# Nanobody replacements against a four helix bundle protein

The target was a four helix bundle protein from the Bacteroidota/Chlorobiota group.

Target sequence: MDDRFYTYSFEKLEVWQAARNFKKTIYQITRSFPKEEIFGLTSQIRRSVGSITSNLAEGSGRASDKERAHFTNIAYSSGLETIDHLITAFDLKYVSDEMYVELRIKLDEILNKLNSLYKYQIGRDENLKNLDK

Starting nanobody, numbered sequentially along its chain: EVQLVESGGGLVQPGGSLRLSCTASGMLFNINLMGWYRQAPGNQRELAATISSSGSTYYADSVKGRFTISRDKNTVYLQMNSLKPEDTAVYYCHLSLTDEDGDWKFYWGQGTQVTVSS

The predicted pose of the binder on its target:
């Protein structure tokens, strides 16, 4: 953490920190994608991976666990979109098999952490879920 | 530099078990994954199993339920049970890390032969 500035709550989230590092990796590897992809796959995957961190940040500013969970779910959906773009990058041979495996596993870890965060945020209503509807 | 030393390969009968180990040494910044790839003659190298720094595991479908990866510090183990002739391959220890400049680096062991035949 950069201690020159106030640290907001989203910066302390383990999943946000993991997603931030993953975003940096995506930006680095997509620099080697073909130039014709600048406004195609490169732009699309950078947008979807960026949405993971930005939605977590936006959710942290919300007052209720239900609203926070909504943004966590959007971040999760952005992670799924990033998987779709990674599959395309692999199919088109823009990433090696070894790189693809690395990226899929790191993104799977992020998605698992997002799912856990979502369940935590919703879990305050767990007793309500167990009622007779 | 980063070095990977593998052991545990050999010849085993179908249905048998082997345990591979691999120890990493050197400048091990920010390890991402440690694991095993394998390559049968005439085939491309493929992932068998890998484990992240957080302990998450991933297995190829062809080995799920039969292989178990685990890690103790800088040593990764692959317990291979119920071995089949199609598991015959050279098994390569694999390590990925992010160096201090943020560059992604991949390292490979020398390979150890696993042969499953009667």
């Amino acid at each position: 953490m950069d201690d020159r500035f106030y640290t907001y709550s989203f910066e302390k989230l383990e999943v946000w920190q993991a997603a931030r590092n993953f975003k940096k990796t995506i930006y680095q590897i997509t620099r080697s994608f073909p130039k014709e992809e600048i406004f195609g796959l490169t732009s699309q995957i950078r947008r979807s991976v960026g949405s993971i961190t930005s939605n977590l940040a936006e959710g942290s500013g919300r007052a209720s666990d239900k609203e926070r969970a909504h943004f966590t779910n959007i971040a999760y959906s952005s992670g799924l979109e990033t998987i779709d773009h990674l599959i395309t990058a692999f199919d088109l041979k823009y990433v090696s098999d070894e790189m693809y495996v690395e990226l899929r596993i790191k993104l799977d870890e992020i998605l698992n952490k997002l799912n856990s965060l979502y369940k935590y945020q919703i879990g305050r209503d767990e007793n309500l879920k167990n009622l007779d509807k | 530099e980063v070095q990977l030393v593998e052991s545990g390969g050999g010849l085993v009968q179908p249905g048998g078990s082997l345990r591979l180990s691999c120890t990493a040494s050197g400048m091990l910044f920010n390890i991402n994954l440690m694991g095993w790839y394998r390559q049968a003659p005439g085939n491309q190298r493929e992932l068998a199993a890998t484990i992240s720094s957080s302990g998450s595991t991933y297995y190829a479908d062809s080995v799920k339920g039969r292989f178990t990866i685990s890690r103790d510090k800088n040593t990764v183990y692959l317990q291979m049970n119920s071995l089949k002739p199609e598991d015959t391959a050279v098994y390569y220890c694999h390590l990925s890390l992010t160096d201090e400049d943020g560059d992604w680096k991949f390292y490979w062991g020398q390979g150890t032969q696993v042969t499953v035949s009667s």

All complexes were modeled, so structures and binding outcomes alike are predictions, not measurements.

## Ser54Asp

Ser54, in the binder's CDR2 loop, hydrogen-bonded to target Glu109. Replacing it with aspartate was predicted to weaken binding, and the starting design remained the current lead. The mutant could not be placed reliably on the target. Aspartate probably brought a repelling negative charge close to the glutamate.

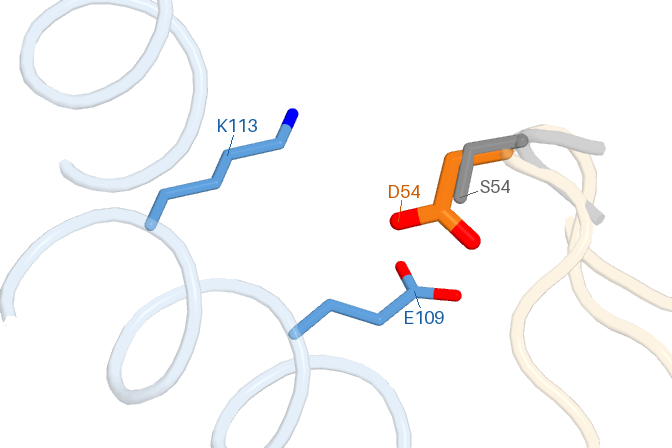
Ser54Asp overlaid on the earlier pose near target Glu109 and Lys113, with the old side chain gray, the new one orange and target residues blue. Only one of the repeated predictions is pictured each time, with dashes for its possible hydrogen bonds; the text goes by what most predictions agree on, which may be fewer bonds.

## Asp103Asn + Trp104Leu

In CDR3, Asp103 had no steady partner, while Trp104 lay against target Thr25, Glu102, Leu103 and Lys106. With both replaced, predicted affinity rose sharply, and this mutant became the current lead.

Asn103 hydrogen-bonded to target Gln28, and Leu104 settled against target Met99 and Glu102. Shedding a negative charge near an acidic surface may have helped, as may a less bulky hydrophobic side chain. Neither replacement was tested alone.

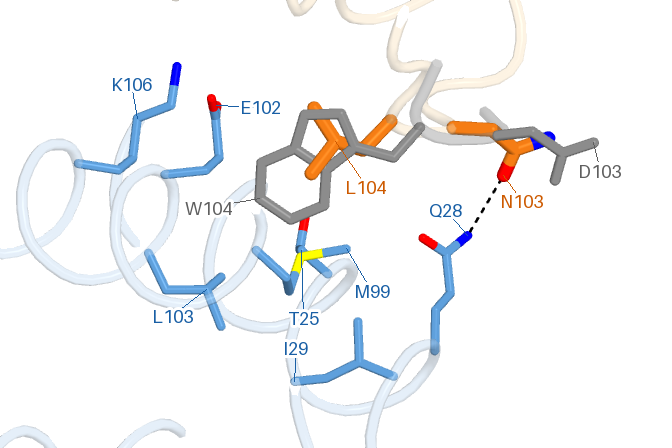
Asp103Asn + Trp104Leu among target residues including Thr25, Gln28, Met99 and Glu102.

## Ser96Ala

Alanine removed the hydroxyl of CDR3's Ser96, which hydrogen-bonded to target Glu102. The mutant was predicted to bind worse than the current lead. Ala96 only grazed the glutamate, and the backbone of binder Asp101 lost its hydrogen bond to target Lys24. In this setting, the replacement may have shifted the loop.

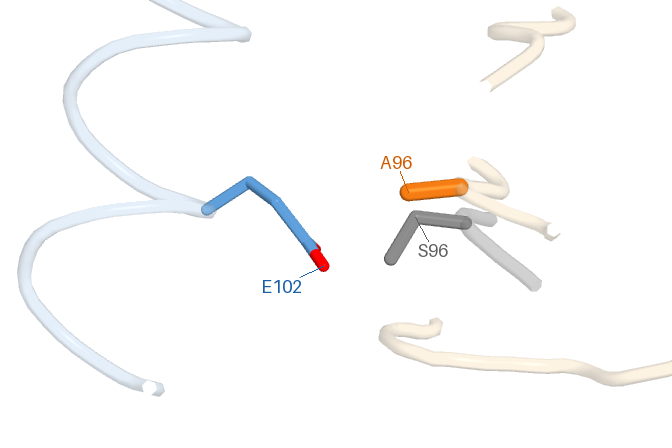
Ser96Ala beside target Glu102.

## Ser56Leu + Ser96Lys

Two binder serines were enlarged: Ser56 in CDR2, which brushed target Glu109, and Ser96, the partner of target Glu102. Predicted affinity fell steeply, and no dependable complex emerged. Although lysine complements an acidic surface in charge, it may have been too long for this site. The leucine could also have contributed.

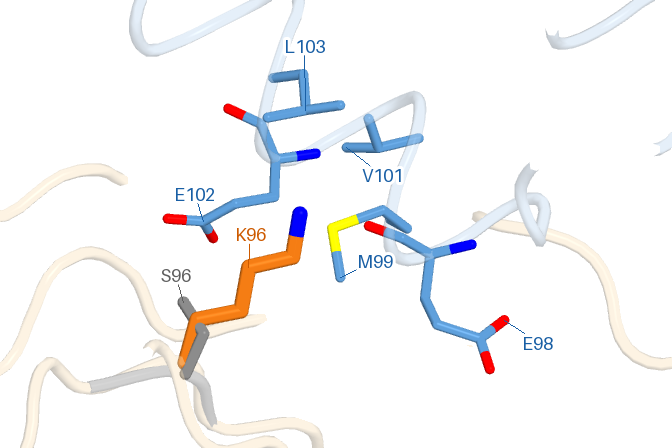
Ser96Lys overlaid on the earlier pose near target Glu98, Met99, Val101 and Glu102.

## Leu33Arg

Leu33, in CDR1, rested against target Glu102 and Ile105. Arginine here was predicted to diminish binding greatly, and the binder's placement became uncertain. A likely explanation is that the long, charged side chain had too little room, whatever its attraction to nearby glutamates.

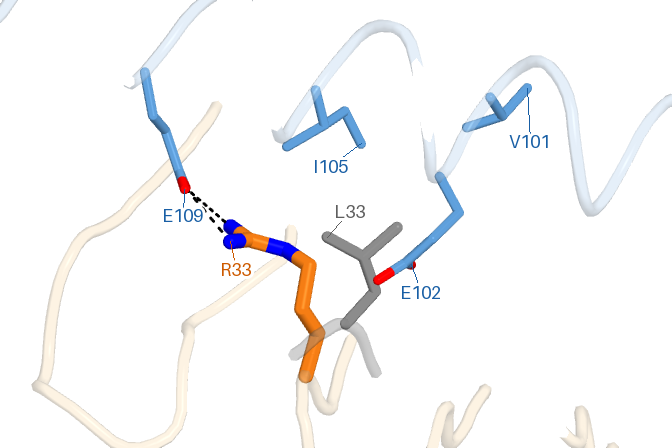
Leu33Arg with target Val101, Glu102, Ile105 and Glu109.

## Ser54Gly + Ser96Gly

Glycines replaced the binder serines that hydrogen-bonded to target Glu109 and Glu102, respectively. Predicted affinity was essentially unchanged, so the current lead stayed.

Both glycines made only faint contact. Binder Arg45 lost its salt bridge to target Glu98, and binder Asp101 and Asn103 lost hydrogen bonds to target Lys24 and Gln28. In exchange, binder Leu33 reached target Val101, binder Ser56 bonded to target Glu109, and the backbone of binder Glu100 bonded to target Lys24. These gains may have offset the losses.

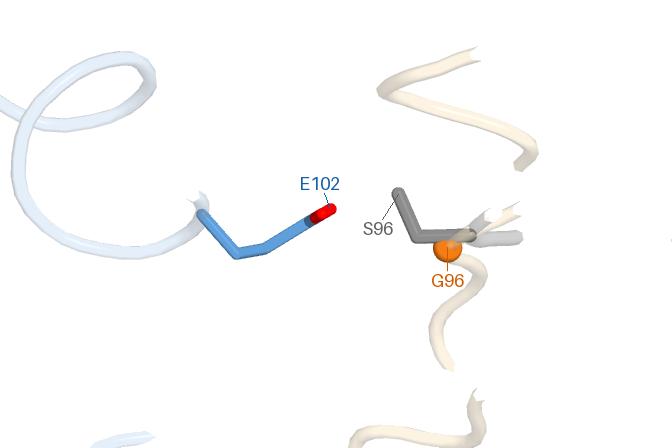
Ser96Gly next to target Glu102.

## Ser52Asp + Phe106Asp

Ser52 in CDR2 hydrogen-bonded to target Glu109, and Phe106 in CDR3 covered target Glu98, Met99 and Glu102. With aspartate at both positions, the mutant was predicted to bind far worse and had no convincing pose. Each replacement put an acid near target glutamates, and one also removed an aromatic ring, so repulsion and lost packing were both plausible causes.

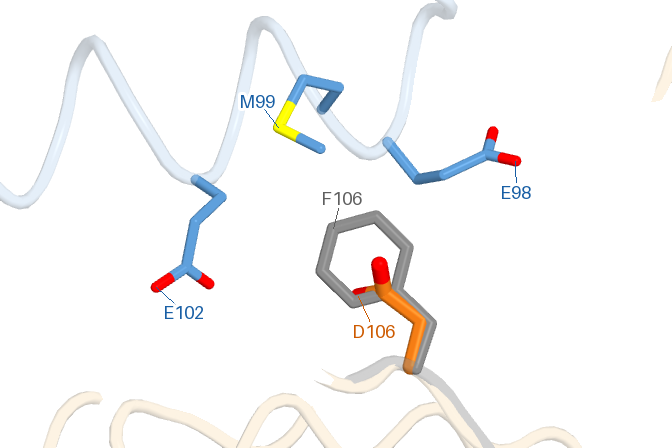
Phe106Asp overlaid on the earlier pose by target Glu98, Met99 and Glu102.

## Asn32Tyr + Gly102Gln

Asn32 in CDR1 formed hydrogen bonds with target Glu102 and Lys106, while Gly102 in CDR3 skimmed target Lys24 and Gln28. The paired replacements were predicted to weaken binding severely. Without a trustworthy complex, the cause remained open: tyrosine may have disrupted the asparagine's bonds, or the loop may have needed glycine's backbone flexibility.

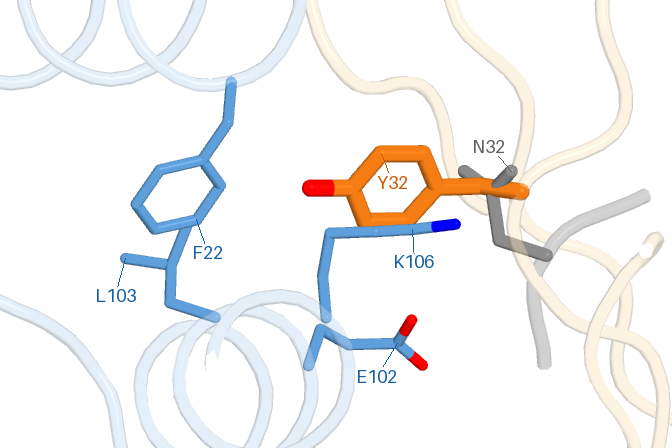
Asn32Tyr near target Phe22, Glu102, Leu103 and Lys106.

## Leu33Phe + Leu104Phe

Binder Leu33 touched target Glu102 and Ile105, and binder Leu104 touched target Met99 and Glu102. When both became phenylalanine, predicted affinity fell a long way.

Phe33 added contact with target Lys106, while Phe104 met target Thr25 and Met99. However, binder Asn32, Arg45 and Asp101 lost their polar links to target Glu102, Glu98 and Lys24, respectively. The larger rings probably made their own contacts at the cost of displacing other residues.

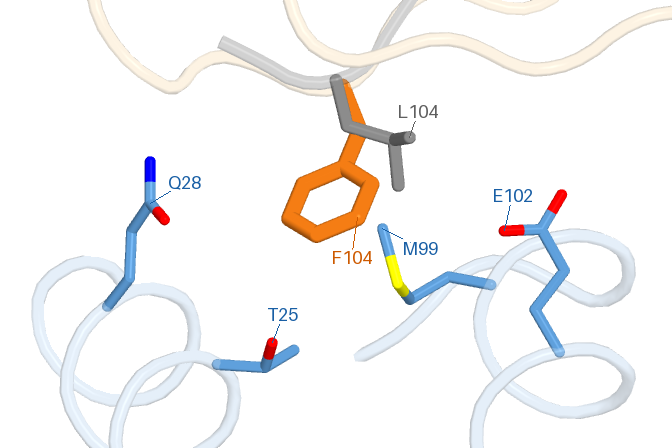
Leu104Phe near target Thr25, Gln28, Met99 and Glu102, with the earlier binder overlaid on the new pose.

## Ser54Gly

This time binder Ser54, the partner of target Glu109, became glycine on its own. Predicted binding held about level, and the current lead was kept. Gly54 had no lasting target contact, so the hydrogen bond appeared dispensable. The earlier penalty for aspartate therefore more likely came from its charge.

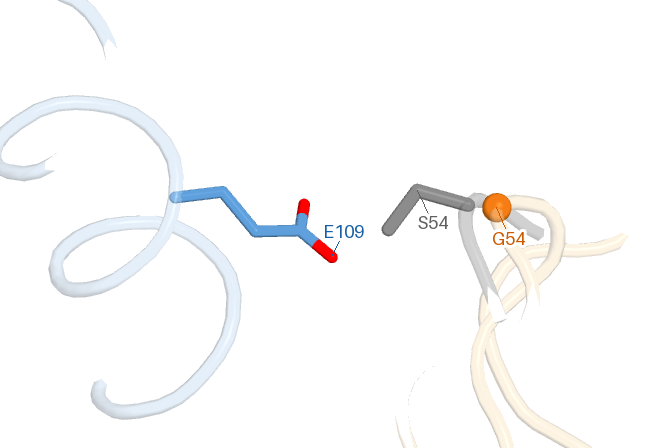
Ser54Gly beside target Glu109.

## Leu104Tyr

Tyrosine replaced the CDR3 leucine that sat against target Met99 and Glu102. This was predicted to diminish binding. Tyr104 kept both contacts and added target Thr25, but binder Tyr37 left target Glu98, and binder Asp101 and Asn103 lost their hydrogen bonds. Together with the tryptophan and phenylalanine designs, this suggested that a ring here compromised the surrounding fit.

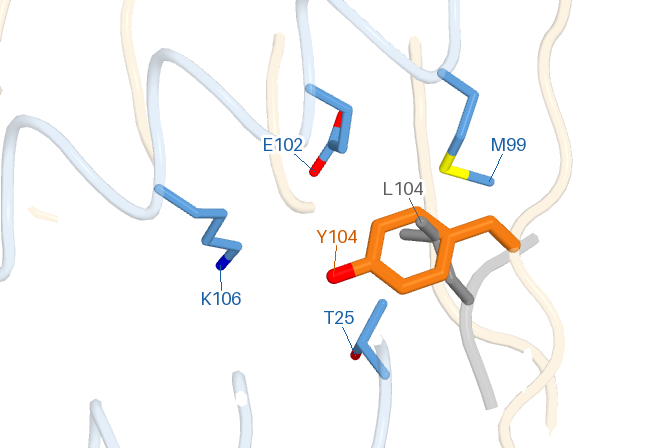
Leu104Tyr with target Thr25, Met99, Glu102 and Lys106.

## Ser52Gln + Phe106Leu

This mutant lengthened binder Ser52, which bonded to target Glu109, and shrank binder Phe106, which lay across target Glu98, Met99 and Glu102. It was predicted to bind much worse, with no well-defined placement. Neither replacement added charge, so shape probably mattered at one or both positions.

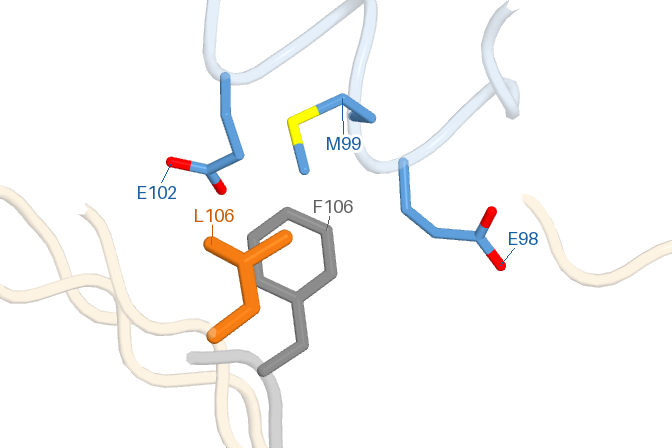
Phe106Leu by target Glu98, Met99 and Glu102.

## Leu33Ser + Ser56Val

Binder Leu33 leaned on target Glu102 and Ile105, whereas binder Ser56 scarcely reached target Glu109. Replacing both was predicted to strengthen binding, and the mutant became the current lead.

Ser33 hydrogen-bonded to target Glu102, and Val56 made no steady contact. CDR3 also adjusted: the backbone bond to target Lys24 passed from binder Asp101 to Glu100, and the backbone of binder Gly102 bonded to target Thr25. Binder Ser96 gained packing against target Glu102 as binder Leu104 lost it. A small hydrogen-bond donor plausibly suited that glutamate better than leucine did, although the valine's share could not be separated.

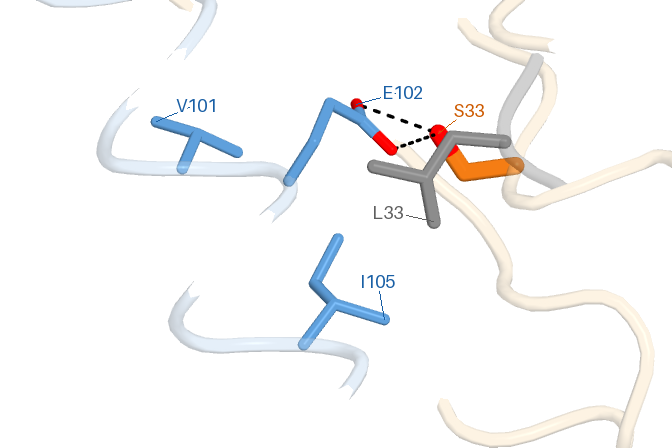
Leu33Ser near target Val101, Glu102 and Ile105.

## Ser33Asn + Ser53Ala

In the current lead, Ser33 bonded to target Glu102, and Ser53 in CDR2 lightly touched target Glu109. Predicted affinity fell sharply with these replacements.

Asn33 kept the hydrogen bond and packed against target Glu102 and Ile105. Ala53 had no steady partner, and the backbone of binder Asp101 gained a bond to target Gln28. These contacts did not explain so large a loss, and either replacement could have caused it.

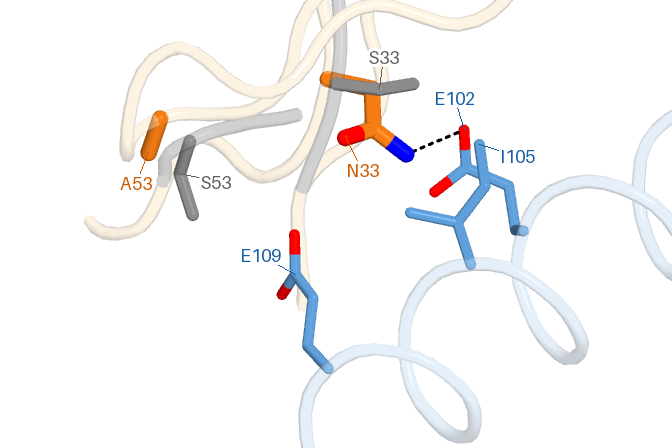
Ser33Asn + Ser53Ala with target Glu102, Ile105 and Glu109.

## Ser33Arg

Arginine now replaced the CDR1 serine bonded to target Glu102. The mutant was predicted to bind far worse and yielded no reliable complex. As with Leu33Arg, crowding probably outweighed any benefit from opposite charges.

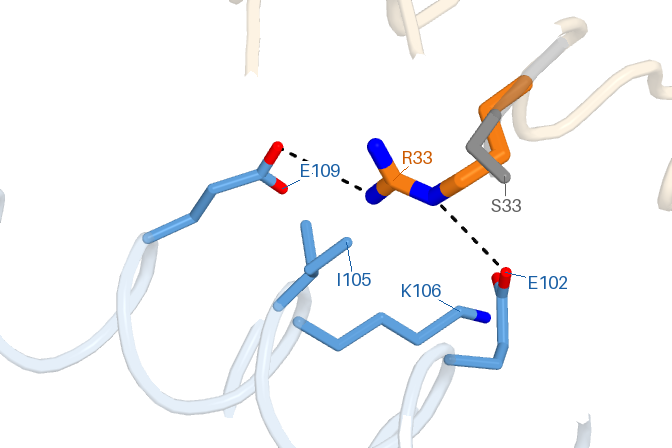
Ser33Arg among target Glu102, Ile105, Lys106 and Glu109.

## Ser33Trp

The same serine, with its bond to target Glu102, was exchanged for tryptophan. This was predicted to weaken binding greatly, leaving the pose unresolved. Because tryptophan is bulky but uncharged, the result supported size as the likely constraint here.

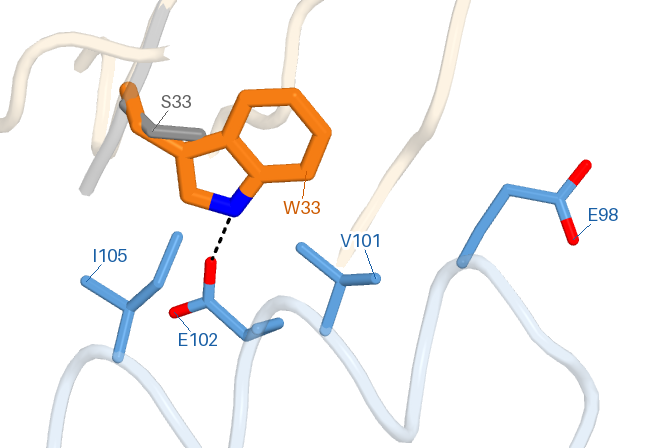
Ser33Trp near target Glu98, Val101, Glu102 and Ile105.

## Ser96Ala with Ser33 and Val56 present

Binder Ser96 now both hydrogen-bonded to and pressed against target Glu102. Changing it to alanine was predicted to boost binding, and the mutant became the current lead.

Ala96 retained the packing, while binder Leu104 gained contact with target Glu102 and Lys106. The same replacement had lowered predicted affinity earlier. Perhaps Ser33 now satisfied the glutamate, making the hydroxyl at position 96 expendable. A replacement can thus deserve another test once its surroundings have changed.

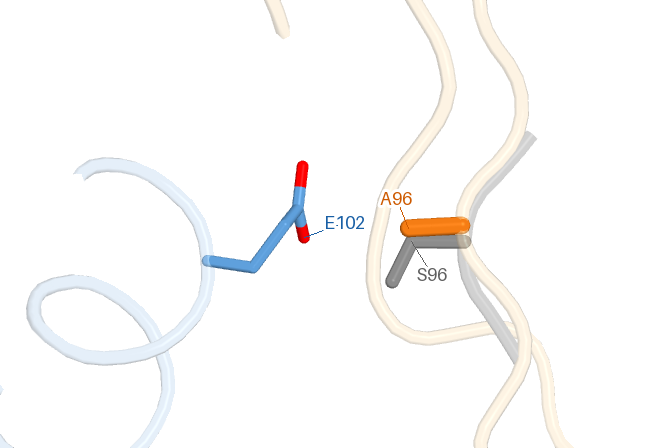
Ser96Ala alongside target Glu102.

## The final design and what the target favors

The best design carried Leu33Ser + Ser56Val + Ser96Ala + Asp103Asn + Trp104Leu and was predicted to bind far better than the starting nanobody.

Final sequence: EVQLVESGGGLVQPGGSLRLSCTASGMLFNINSMGWYRQAPGNQRELAATISSSGVTYYADSVKGRFTISRDKNTVYLQMNSLKPEDTAVYYCHLALTDEDGNLKFYWGQGTQVTVSS

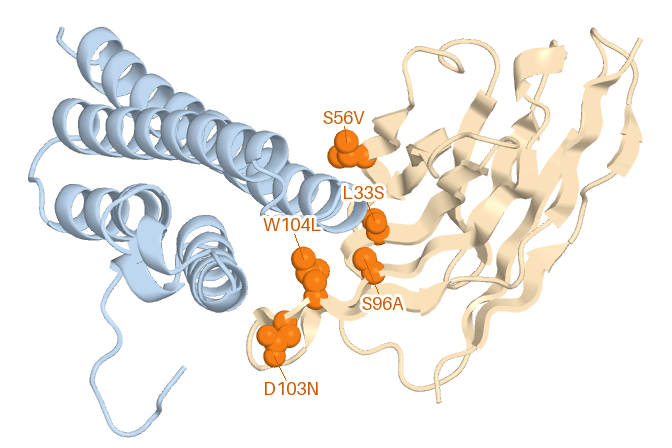
The whole final complex, with the target pale blue, the binder pale orange and side chains that differ from the start as orange spheres.

In the confidently modeled final complex, the binder covered an acidic, helical surface around target Glu102. The predictions favored compact binder residues beside that glutamate: Asn32 and Ser33 for hydrogen bonds, and Ala96 for packing once Ser33 and Val56 were present. They also favored aliphatic Leu104 and aromatic Phe106 over target Met99, with neutral Asn103 beside target Gln28. Elsewhere in CDR3, Thr98 bonded to target Lys106, and the backbones of binder Glu100 and Gly102 bonded to target Lys24 and Thr25.

The framework contributed too, with Tyr37, Arg45 and Trp108 around target Glu98, and Leu47 on target Val101. In CDR2, Tyr58 met target Ile105 and Asp108, while binder Ser52 and Ser54 bonded to target Glu109, although glycine served about as well at 54.

The predictions argued against large side chains at binder position 33, rings at 104 and an acid at 54. On the less certain evidence of paired replacements, they also discouraged lysine at 96 and disturbing Asn32, Ser52, Ser53, Gly102 or Phe106. Overall, they favored a close fit without added negative charge, and they did not reward bulk merely for touching more of the target.